Side-chain replacements in a nanobody against a Duganella killer protein

The target is a protein from Duganella annotated as a plasmid maintenance system killer protein, and the sequence used here may be just one domain of it. The site is a mostly helical surface with adjoining loops, and the binder is a 114-residue nanobody (VHH). The structures here are all predictions, and each binding outcome is inferred from them without any measurement.

Target sequence: MSFQAKEIRHKGLQRFWNSAGKDTSGISASKAKVTRAILVHLHTARSLDDLRGGLGVSKNFKQLSGHACRYSIEVNANWRITFDCADPHSGELTNIDLEDLHRRGGAKRH

Starting nanobody: DVQLQESGGGLVQAGGSLRLSCAASGSVSSFQVMGWWRQAPGKEREFVARIFDDGDTFLADSVKGRFTISIDSAENTLALQMNRLKPEDTAVYYCFAFSSSSYWGQGTQVTVSS

This is the structural model for those sequences.
Amino acid sequence: MSFQAKEIRHKGLQRFWNSAGKDTSGISASKAKVTRAILVHLHTARSLDDLRGGLGVSKNFKQLSGHACRYSIEVNANWRITFDCADPHSGELTNIDLEDLHRRGGAKRH
Amino acid sequence: DVQLQESGGGLVQAGGSLRLSCAASGSVSSFQVMGWWRQAPGKEREFVARIFDDGDTFLADSVKGRFTISIDSAENTLALQMNRLKPEDTAVYYCFAFSSSSYWGQGTQVTVSS
């Protein structure tokens, strides 16, 4: 209940989610397992604190600098799933994206 | 409407083992993911383990190497094998399932004595 599929801005990530993980054509196939685990966690979380505390794959959850409501979760050293959370208690997430962050410690909004 | 019912909880000495089971009223194969979460007194509910419909599993770092999650399609159950239990594992354990909606069991108490 944390997000609608239309809020996934990265088209390969959206196809991946809509296919329940079967269509990896637009993402890294070697990262499909962890990507799916993150998306399921995002979709099933109850709050921002639950998102922060409930991951079984990555602990590199952080708020992006220069953004009041945007966060990231590490897929691997180079790639993160990013999202907006305007209400930390509702768990409704928007503007979900897959971003390459390897040049800096935080994601740029695009 | 999906109903989940946990069983197998109880009191065990540190170093011991328990096996939790979760029965579902619908087919376990119809869920995208099933799993276990736990809540210790005065703490937030925390992730323990999950298993996806393709058989892939994820475990929390605190239980890796000690706990195993599995689905028994013939018995229509989700299981959590818990070995080398520690007092820190004392909690109510909740079965979880997700497809288009989230479903939670009522929980089963696990108590690990020192």
């Amino acid at each position: 209940m944390s997000f609608q599929a239309k809020e996934i801005r990265h088209k390969g990530l959206q196809r991946f989610w809509n296919s329940a993980g079967k269509d990896t054509s637009g993402i890294s196939a070697s990262k499909a397992k962890v990507t799916r685990a993150i998306l399921v966690h995002l979709h099933t979380a109850r709050s921002l604190d639950d998102l922060r505390g409930g991951l079984g794959v990555s602990k590199n959850f952080k708020q992006l600098s220069g953004h009041a409501c945007r966060y990231s979760i590490e897929v691997n050293a180079n790639w993160r799933i990013t999202f907006d959370c305007a209400d930390p208690h509702s768990g409704e997430l928007t503007n979900i994206d897959l971003e390459d962050l390897h040049r800096r410690g935080g994601a740029k909004r695009h | 409407d999906v109903q989940l019912q946990e069983s197998g909880g109880g009191l065990v000495q540190a170093g011991g083992s328990l096996r939790l089971s979760c029965a579902a009223s619908g087919s376990v194969s119809s869920f995208q993911v099933m799993g276990w979460w736990r809540q210790a007194p005065g703490k937030e509910r925390e992730f323990v383990a999950r298993i996806f419909d393709d058989g892939d599993t994820f475990l929390a770092d605190s239980v890796k190497g000690r706990f195993t999650i599995s689905i028994d399609s013939a018995e229509n159950t989700l299981a959590l094998q818990m070995n080398r239990l520690k007092p820190e594992d004392t909690a109510v354990y909740y079965c979880f399932a997700f497809s288009s909606s989230s479903y939670w069991g009522q929980g089963t108490q696990v108590t690990v004595s020192s």

Residues are numbered sequentially along each chain, not by an antibody scheme. In the starting model, the target's Arg36, Ala37 and Val40 lie against CDR2, its Trp17 and His43 meet CDR3, and its Ala20 meets CDR1. The nanobody framework also reaches the target's Arg46 and Gly54. Each trial makes one replacement in the nanobody and is compared with the baseline, meaning the best design up to that point.

Trial 1. The complex between the target and the F58Q variant is predicted to be less tight than the baseline complex. Phe58 sits in CDR2, where its ring rests against the target's Ala37. With glutamine there, the model cannot place the nanobody reliably, so there are no new contacts to interpret. Alanine offers only a methyl group, and a flexible polar amide is probably a poorer partner for it than a broad nonpolar ring. Phe58 stays.

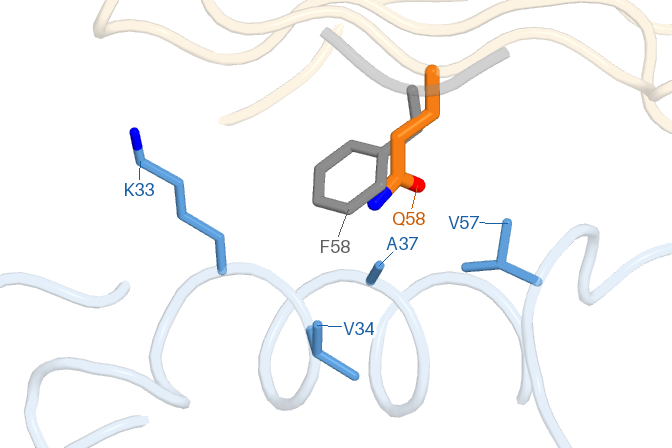
Close-up of F58Q with the target's Lys33, Val34, Ala37 and Val57, showing the old side chain in gray, the new one in orange and the target's residues in blue. In every panel, a dashed line is a polar contact in that particular model; the description keeps to bonds found in a majority of the models.

Trial 2. Relative to the baseline, S102L makes the nanobody a better predicted binder. Ser102, in CDR3, only grazes the target's Thr44, whereas leucine is long enough to settle against it. Framework residue Trp37 also picks up a contact with the target's His41. Threonine carries a methyl group as well as a hydroxyl, so a plausible reading is that leucine covers nonpolar surface that serine leaves open. Leu102 is carried forward into the new baseline.

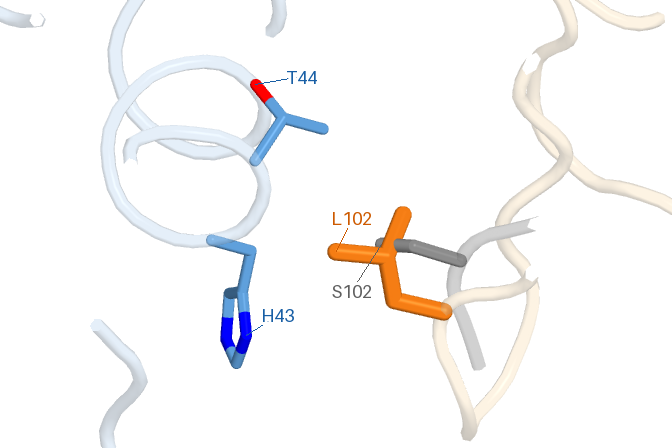
Close-up of S102L with the target's His43 and Thr44.

Trial 3. Against the target, the F52G variant performs far worse than the baseline in the prediction. The CDR2 ring of Phe52 lies across the target's Arg36, Ala37 and Val40, and without it no dependable binding arrangement emerges. An aromatic ring suits this patch because it can cover both the small hydrophobic residues and the long stem of the arginine. Glycine removes that cover and may also loosen the loop, and this trial cannot separate the two effects. Phe52 is kept.

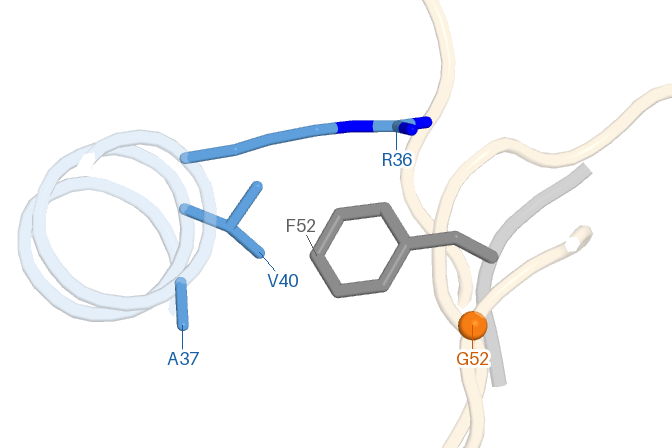
Close-up of F52G with the target's Arg36, Ala37 and Val40.

Trial 4. In terms of predicted binding, F58L is a large step backward from the baseline. In the current model, the nanobody's Phe58 is in contact with the target's Lys33, Ala37 and Val57. The leucine variant leaves the position of the nanobody uncertain. Leucine is hydrophobic, so the polarity of glutamine is unlikely to be the whole explanation for trial 1. The reach and flat shape of the ring seem to matter too, and the baseline retains it.

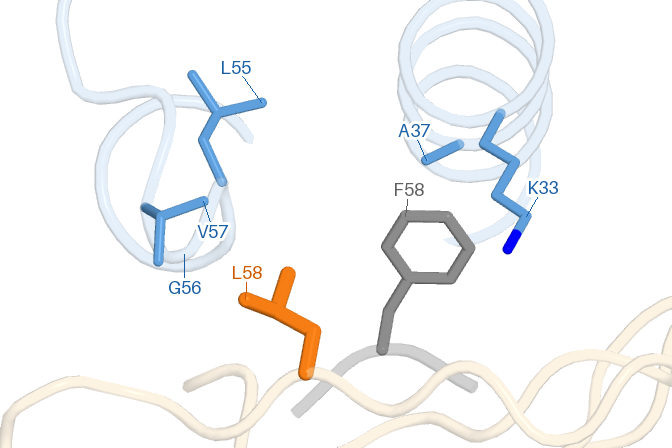
Close-up of F58L with the target's Lys33, Ala37, Leu55, Gly56 and Val57.

Trial 5. L102H seems to diminish the computed affinity. Histidine at this CDR3 position still lies against the target's Thr44, just as leucine does, so the contacts alone do not account for the drop. Both serine and histidine are more polar than leucine and both do less well, which suggests that the spot favors a nonpolar side chain. Leu102 remains in place.

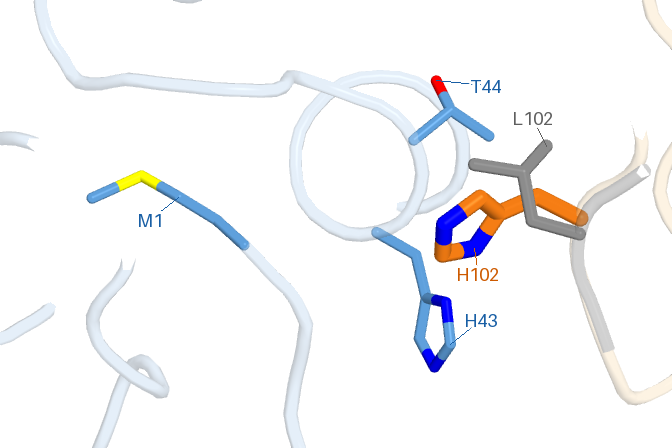
Close-up of L102H with the target's Met1, His43 and Thr44.

Trial 6. The F98Y variant is predicted to bind much less tightly than the baseline. Phe98, in CDR3, nestles against the rings of the target's Trp17 and His43. Tyrosine adds only a hydroxyl, yet the model no longer settles on a trustworthy complex. There may be no room for that hydroxyl, or it may be buried without a hydrogen-bonding partner. Either way, a replacement that looks conservative on paper can be costly within an interface. The baseline keeps Phe98.

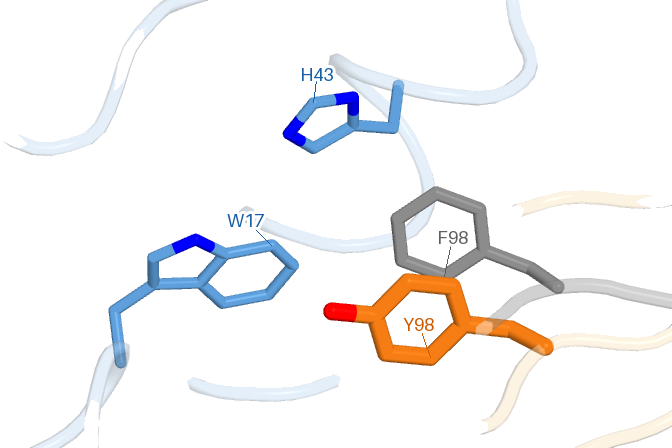
Close-up of F98Y with the target's Trp17 and His43.

Trial 7. Compared with the baseline, F98G makes the nanobody a much poorer binder in the model. The ring that meets the target's Trp17 and His43 is now gone altogether, and again the nanobody cannot be placed with any certainty. Since enlarging the side chain and deleting it are both heavily penalized, the likely requirement is a closely fitting nonpolar ring. Glycine is not adopted.

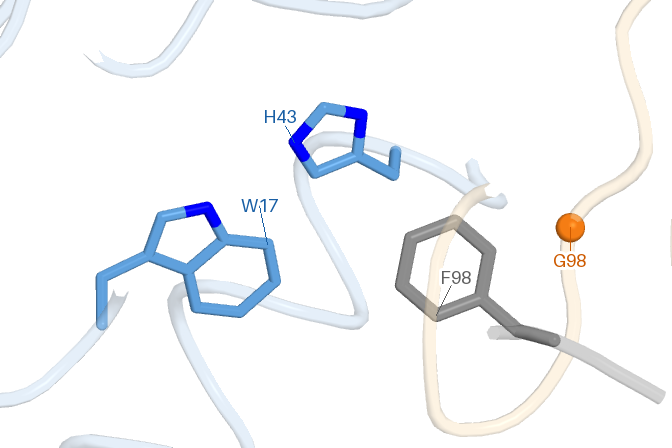
Close-up of F98G with the target's Trp17 and His43.

Trial 8. The R50K variant is predicted to perform far worse than the baseline against the target. Arg50, in CDR2, forms a hydrogen bond with the target's His41, while the lysine variant gives no reliable complex. Lysine keeps the positive charge but concentrates it in a small tip on a shorter chain, so charge alone is evidently not enough. With no interface to inspect, the cause of so large a drop stays open. Arg50 is retained.

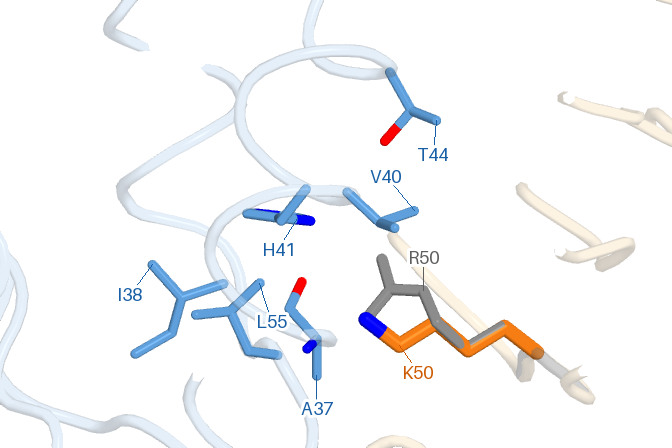
Close-up of R50K, with the variant laid onto the earlier design's pose, showing the target's Ala37, Ile38, Val40, His41, Thr44 and Leu55.

Trial 9. As far as predicted binding goes, R50A is neither a gain nor a loss relative to the baseline. The hydrogen bond to the target's His41 disappears, and alanine makes no lasting contact of its own. Meanwhile the framework residues Trp37 and Trp104 both come to rest against the target's Thr44, which may compensate. The arginine's bond therefore looks dispensable, and its loss is unlikely to explain the lysine result by itself. With no gain, the baseline is unchanged.

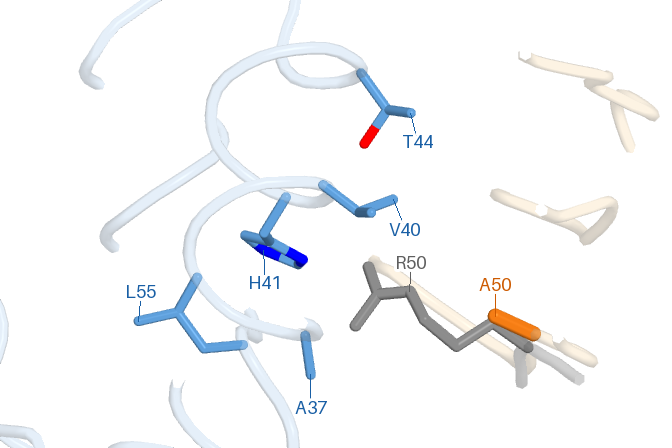
Close-up of R50A with the target's Ala37, Val40, His41, Thr44 and Leu55.

Trial 10. D53F seems to cut the predicted affinity sharply. Asp53, in CDR2, forms a salt bridge with the target's Arg36, and the phenylalanine variant has no convincing bound arrangement. The replacement removes a negative charge next to a positive one and adds a bulky ring at the same time. Either could be responsible, although the lost charge pair is the more obvious suspect. Asp53 stays.

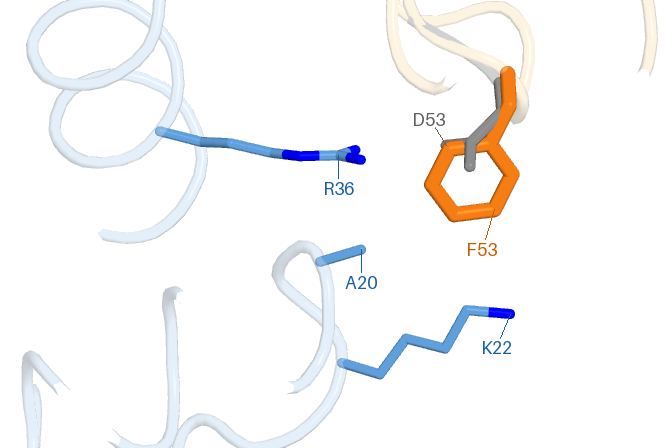
Close-up of D53F, with the variant laid onto the earlier design's pose, showing the target's Ala20, Lys22 and Arg36.

Trial 11. The modelled complex with the R50W variant is about as tight as the baseline complex. Tryptophan gives up the arginine's hydrogen bond to the target's His41 and instead spreads over Ala37, Val40 and His41. The nanobody's Trp37 also gains contact with the target's Thr44. There is evidently room for a large ring here, but the added packing may only offset what is lost, so more contact does not automatically mean a better design. The tryptophan is not carried forward.

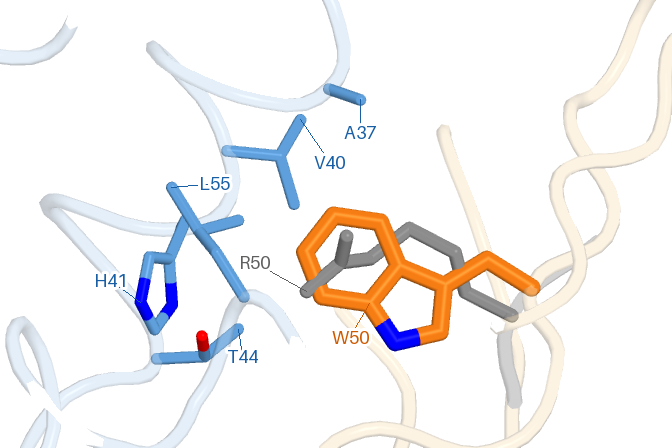
Close-up of R50W with the target's Ala37, Val40, His41, Thr44 and Leu55.

Trial 12. Relative to the baseline, D53L is expected to make the nanobody a far poorer binder. The salt bridge from Asp53 to the target's Arg36 is again removed, and again the model finds no secure placement. Leucine is much closer to aspartate in size and branching than phenylalanine is, so bulk becomes a weaker explanation. What both variants lack is the carboxylate, which points to a need for its charge or polarity. The aspartate is kept.

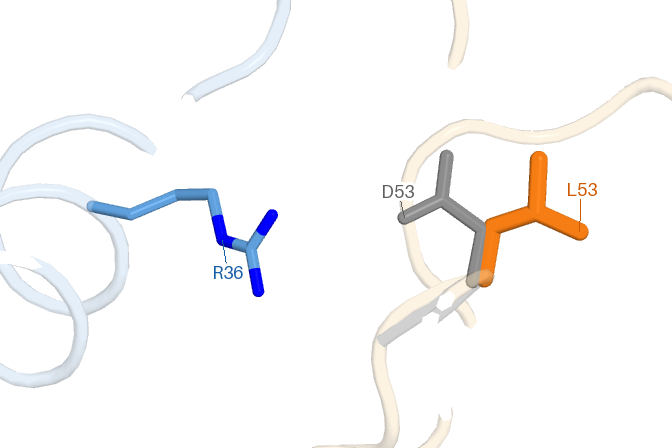
Close-up of D53L with the target's Arg36.

Trial 13. Against the target, the F58A variant fares far worse than the baseline by prediction. This time there is an interface to read. Where Phe58 meets the target's Lys33, Ala37 and Val57, alanine only brushes Val57. The nanobody's Arg50 also loses its hydrogen bond to the target's His41, and a new contact between the nanobody's Trp104 and the target's Thr44 does not make up the difference. A methyl group appears much too small to cover the patch, and Phe58 remains.

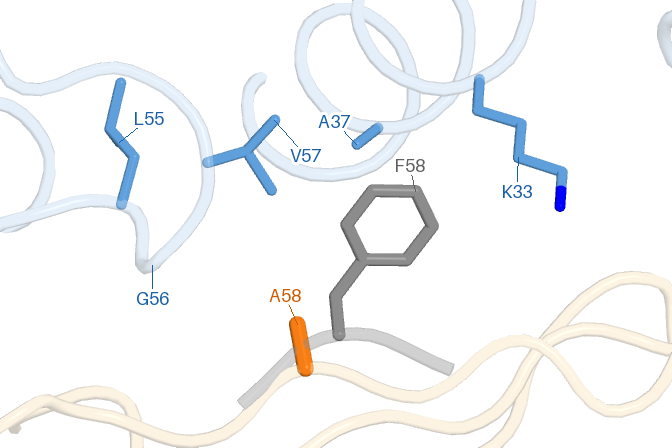
Close-up of F58A with the target's Lys33, Ala37, Leu55, Gly56 and Val57.

Trial 14. For computed binding, D54W is a step backward from the baseline. Asp54, in CDR2, makes only glancing contact with the target's Arg36, while tryptophan lies along both Lys33 and Arg36. The nanobody's Arg50 gains a hydrogen bond to the backbone of the target's Gly54, and a like-charge approach between the nanobody's Glu44 and the target's Asp49 goes away. However, two CDR2 contacts are lost: Phe52 with the target's Arg36, and Asp56 with its Lys33. The large ring probably displaces its neighbors, and it also removes a negative charge beside two basic residues. Asp54 is retained.

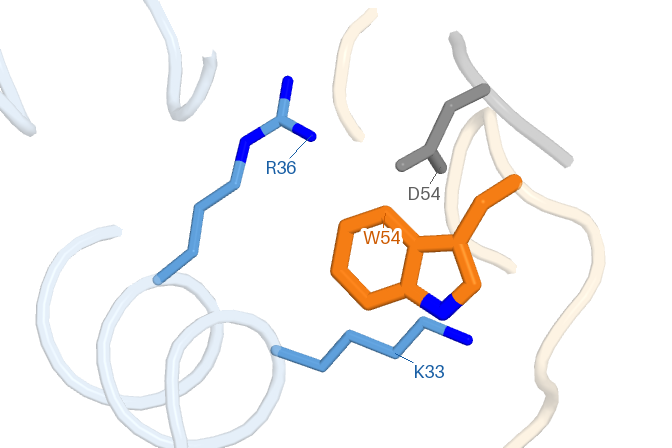
Close-up of D54W with the target's Lys33 and Arg36.

Trial 15. F96Q seems to leave the predicted affinity intact. Phe96, at the base of CDR3, touches the target's Thr44, and glutamine does the same. The same swap is penalized at position 58, so the value of a phenylalanine depends on its surroundings. Here a flexible side chain seems able to supply comparable contact. It brings no advantage, so the baseline keeps Phe96.

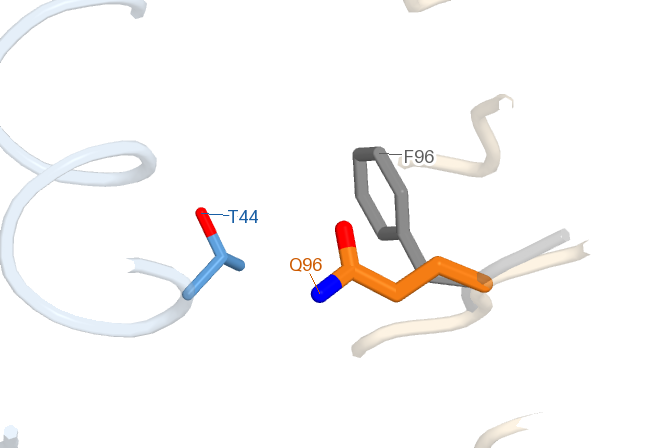
Close-up of F96Q with the target's Thr44.

Trial 16. The F58V variant is predicted to form a much weaker complex than the baseline does. The nanobody loses the ring that spans the target's Lys33, Ala37 and Val57, and its position becomes uncertain. Valine is nonpolar but short and branched close to the backbone. Glutamine, leucine, alanine and valine all fall short at this position, consistent with a need for a broad aromatic face. Phe58 stays in the baseline.

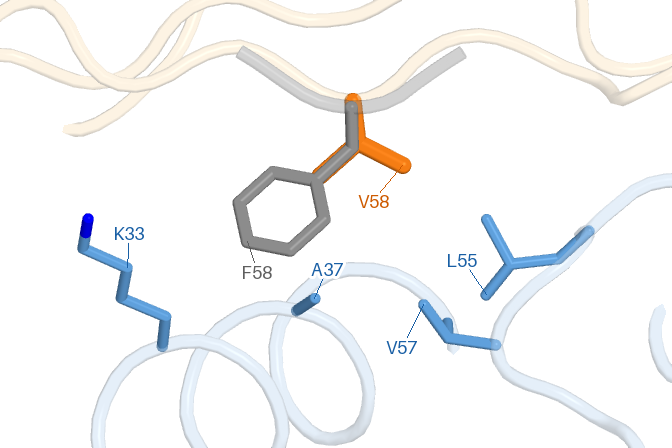
Close-up of F58V with the target's Lys33, Ala37, Leu55 and Val57.

Trial 17. Relative to the baseline, R50Y makes the nanobody a far better predicted binder. Arginine offers a hydrogen bond to the target's His41, whereas tyrosine lies against Val40 and His41 and hydrogen-bonds to both His41 and Thr44. Nearby, the nanobody's Trp37 now touches and hydrogen-bonds to the target's Thr44, and its Phe58 reaches the target's Val34. The likely advantage is having ring packing and a well-placed hydroxyl together, a combination that arginine, lysine, alanine and tryptophan all lack. Tyr50 joins Leu102 in the new baseline.

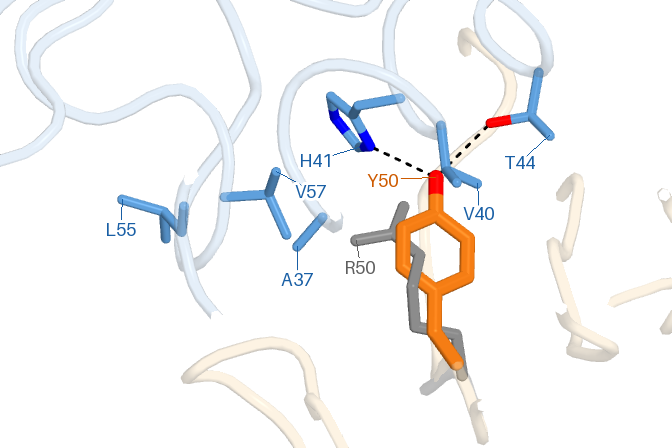
Close-up of R50Y with the target's Ala37, Val40, His41, Thr44, Leu55 and Val57.

Trial 18. Against the target, the Q32M variant is predicted to perform better than the baseline. Gln32, in CDR1, touches the target's Ala20 and hydrogen-bonds to its Arg36. Methionine gives up that bond but lies against Trp17, Ala20 and Arg36, a good setting for a flexible nonpolar chain. The charge pairs also rearrange: the target's Arg36 loses its salt bridge with the nanobody's Asp53 and gains bridges with Asp54 and Asp56. The improvement may come from the packing, the rearrangement or both. Met32 is carried forward.

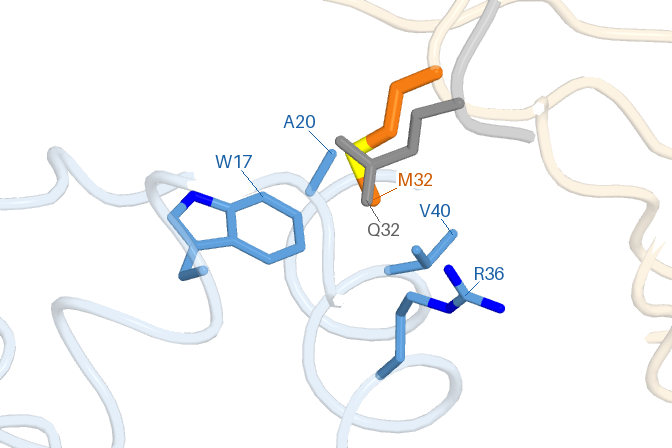
Close-up of Q32M with the target's Trp17, Ala20, Arg36 and Val40.

The best design overall combines S102L, R50Y and Q32M. It is predicted to bind far better than the starting nanobody, and its interface is modelled with confidence.

Final nanobody: DVQLQESGGGLVQAGGSLRLSCAASGSVSSFMVMGWWRQAPGKEREFVAYIFDDGDTFLADSVKGRFTISIDSAENTLALQMNRLKPEDTAVYYCFAFSSSLYWGQGTQVTVSS

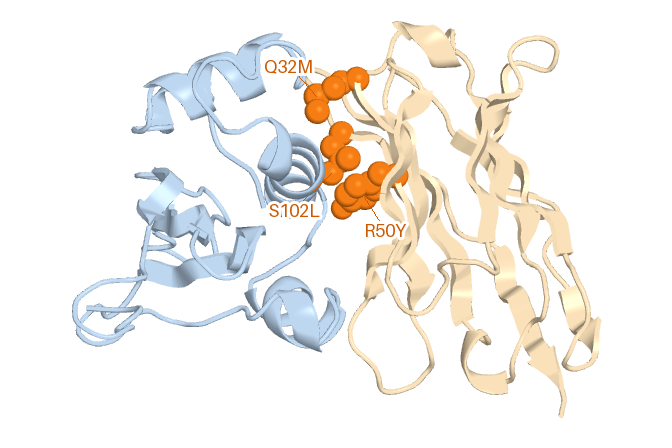
The whole final complex, with the target in pale blue, the nanobody in pale orange and the side chains that differ from the start as orange spheres.

So what does this target want from a binder? The predictions favor aromatic cover for its helical surface. That means Phe52 over the target's Arg36 and Val40, Phe58 over its Lys33, Val34 and Ala37, and Phe98 against its Trp17 and His43. At nanobody position 50 they favor tyrosine, which covers nonpolar surface while hydrogen-bonding to the target's His41 and Thr44. Nonpolar side chains are preferred at position 32 (methionine, reaching the target's Trp17) and position 102 (leucine, against its Thr44), while position 96 tolerates glutamine as well as phenylalanine.

The predictions also favor keeping CDR2 acidic where it faces the target's basic residues. In the final model, Asp53 pairs with the target's Lys22, Asp54 with its Arg36, and Asp56 with its Lys33 and Arg36, although Asp56 is never varied. The changes to avoid are removing the ring at 52, 58 or 98, adding a hydroxyl at 98, putting lysine at 50 or histidine at 102, and trading the aspartate at 53 or 54 for a bulky hydrophobic residue.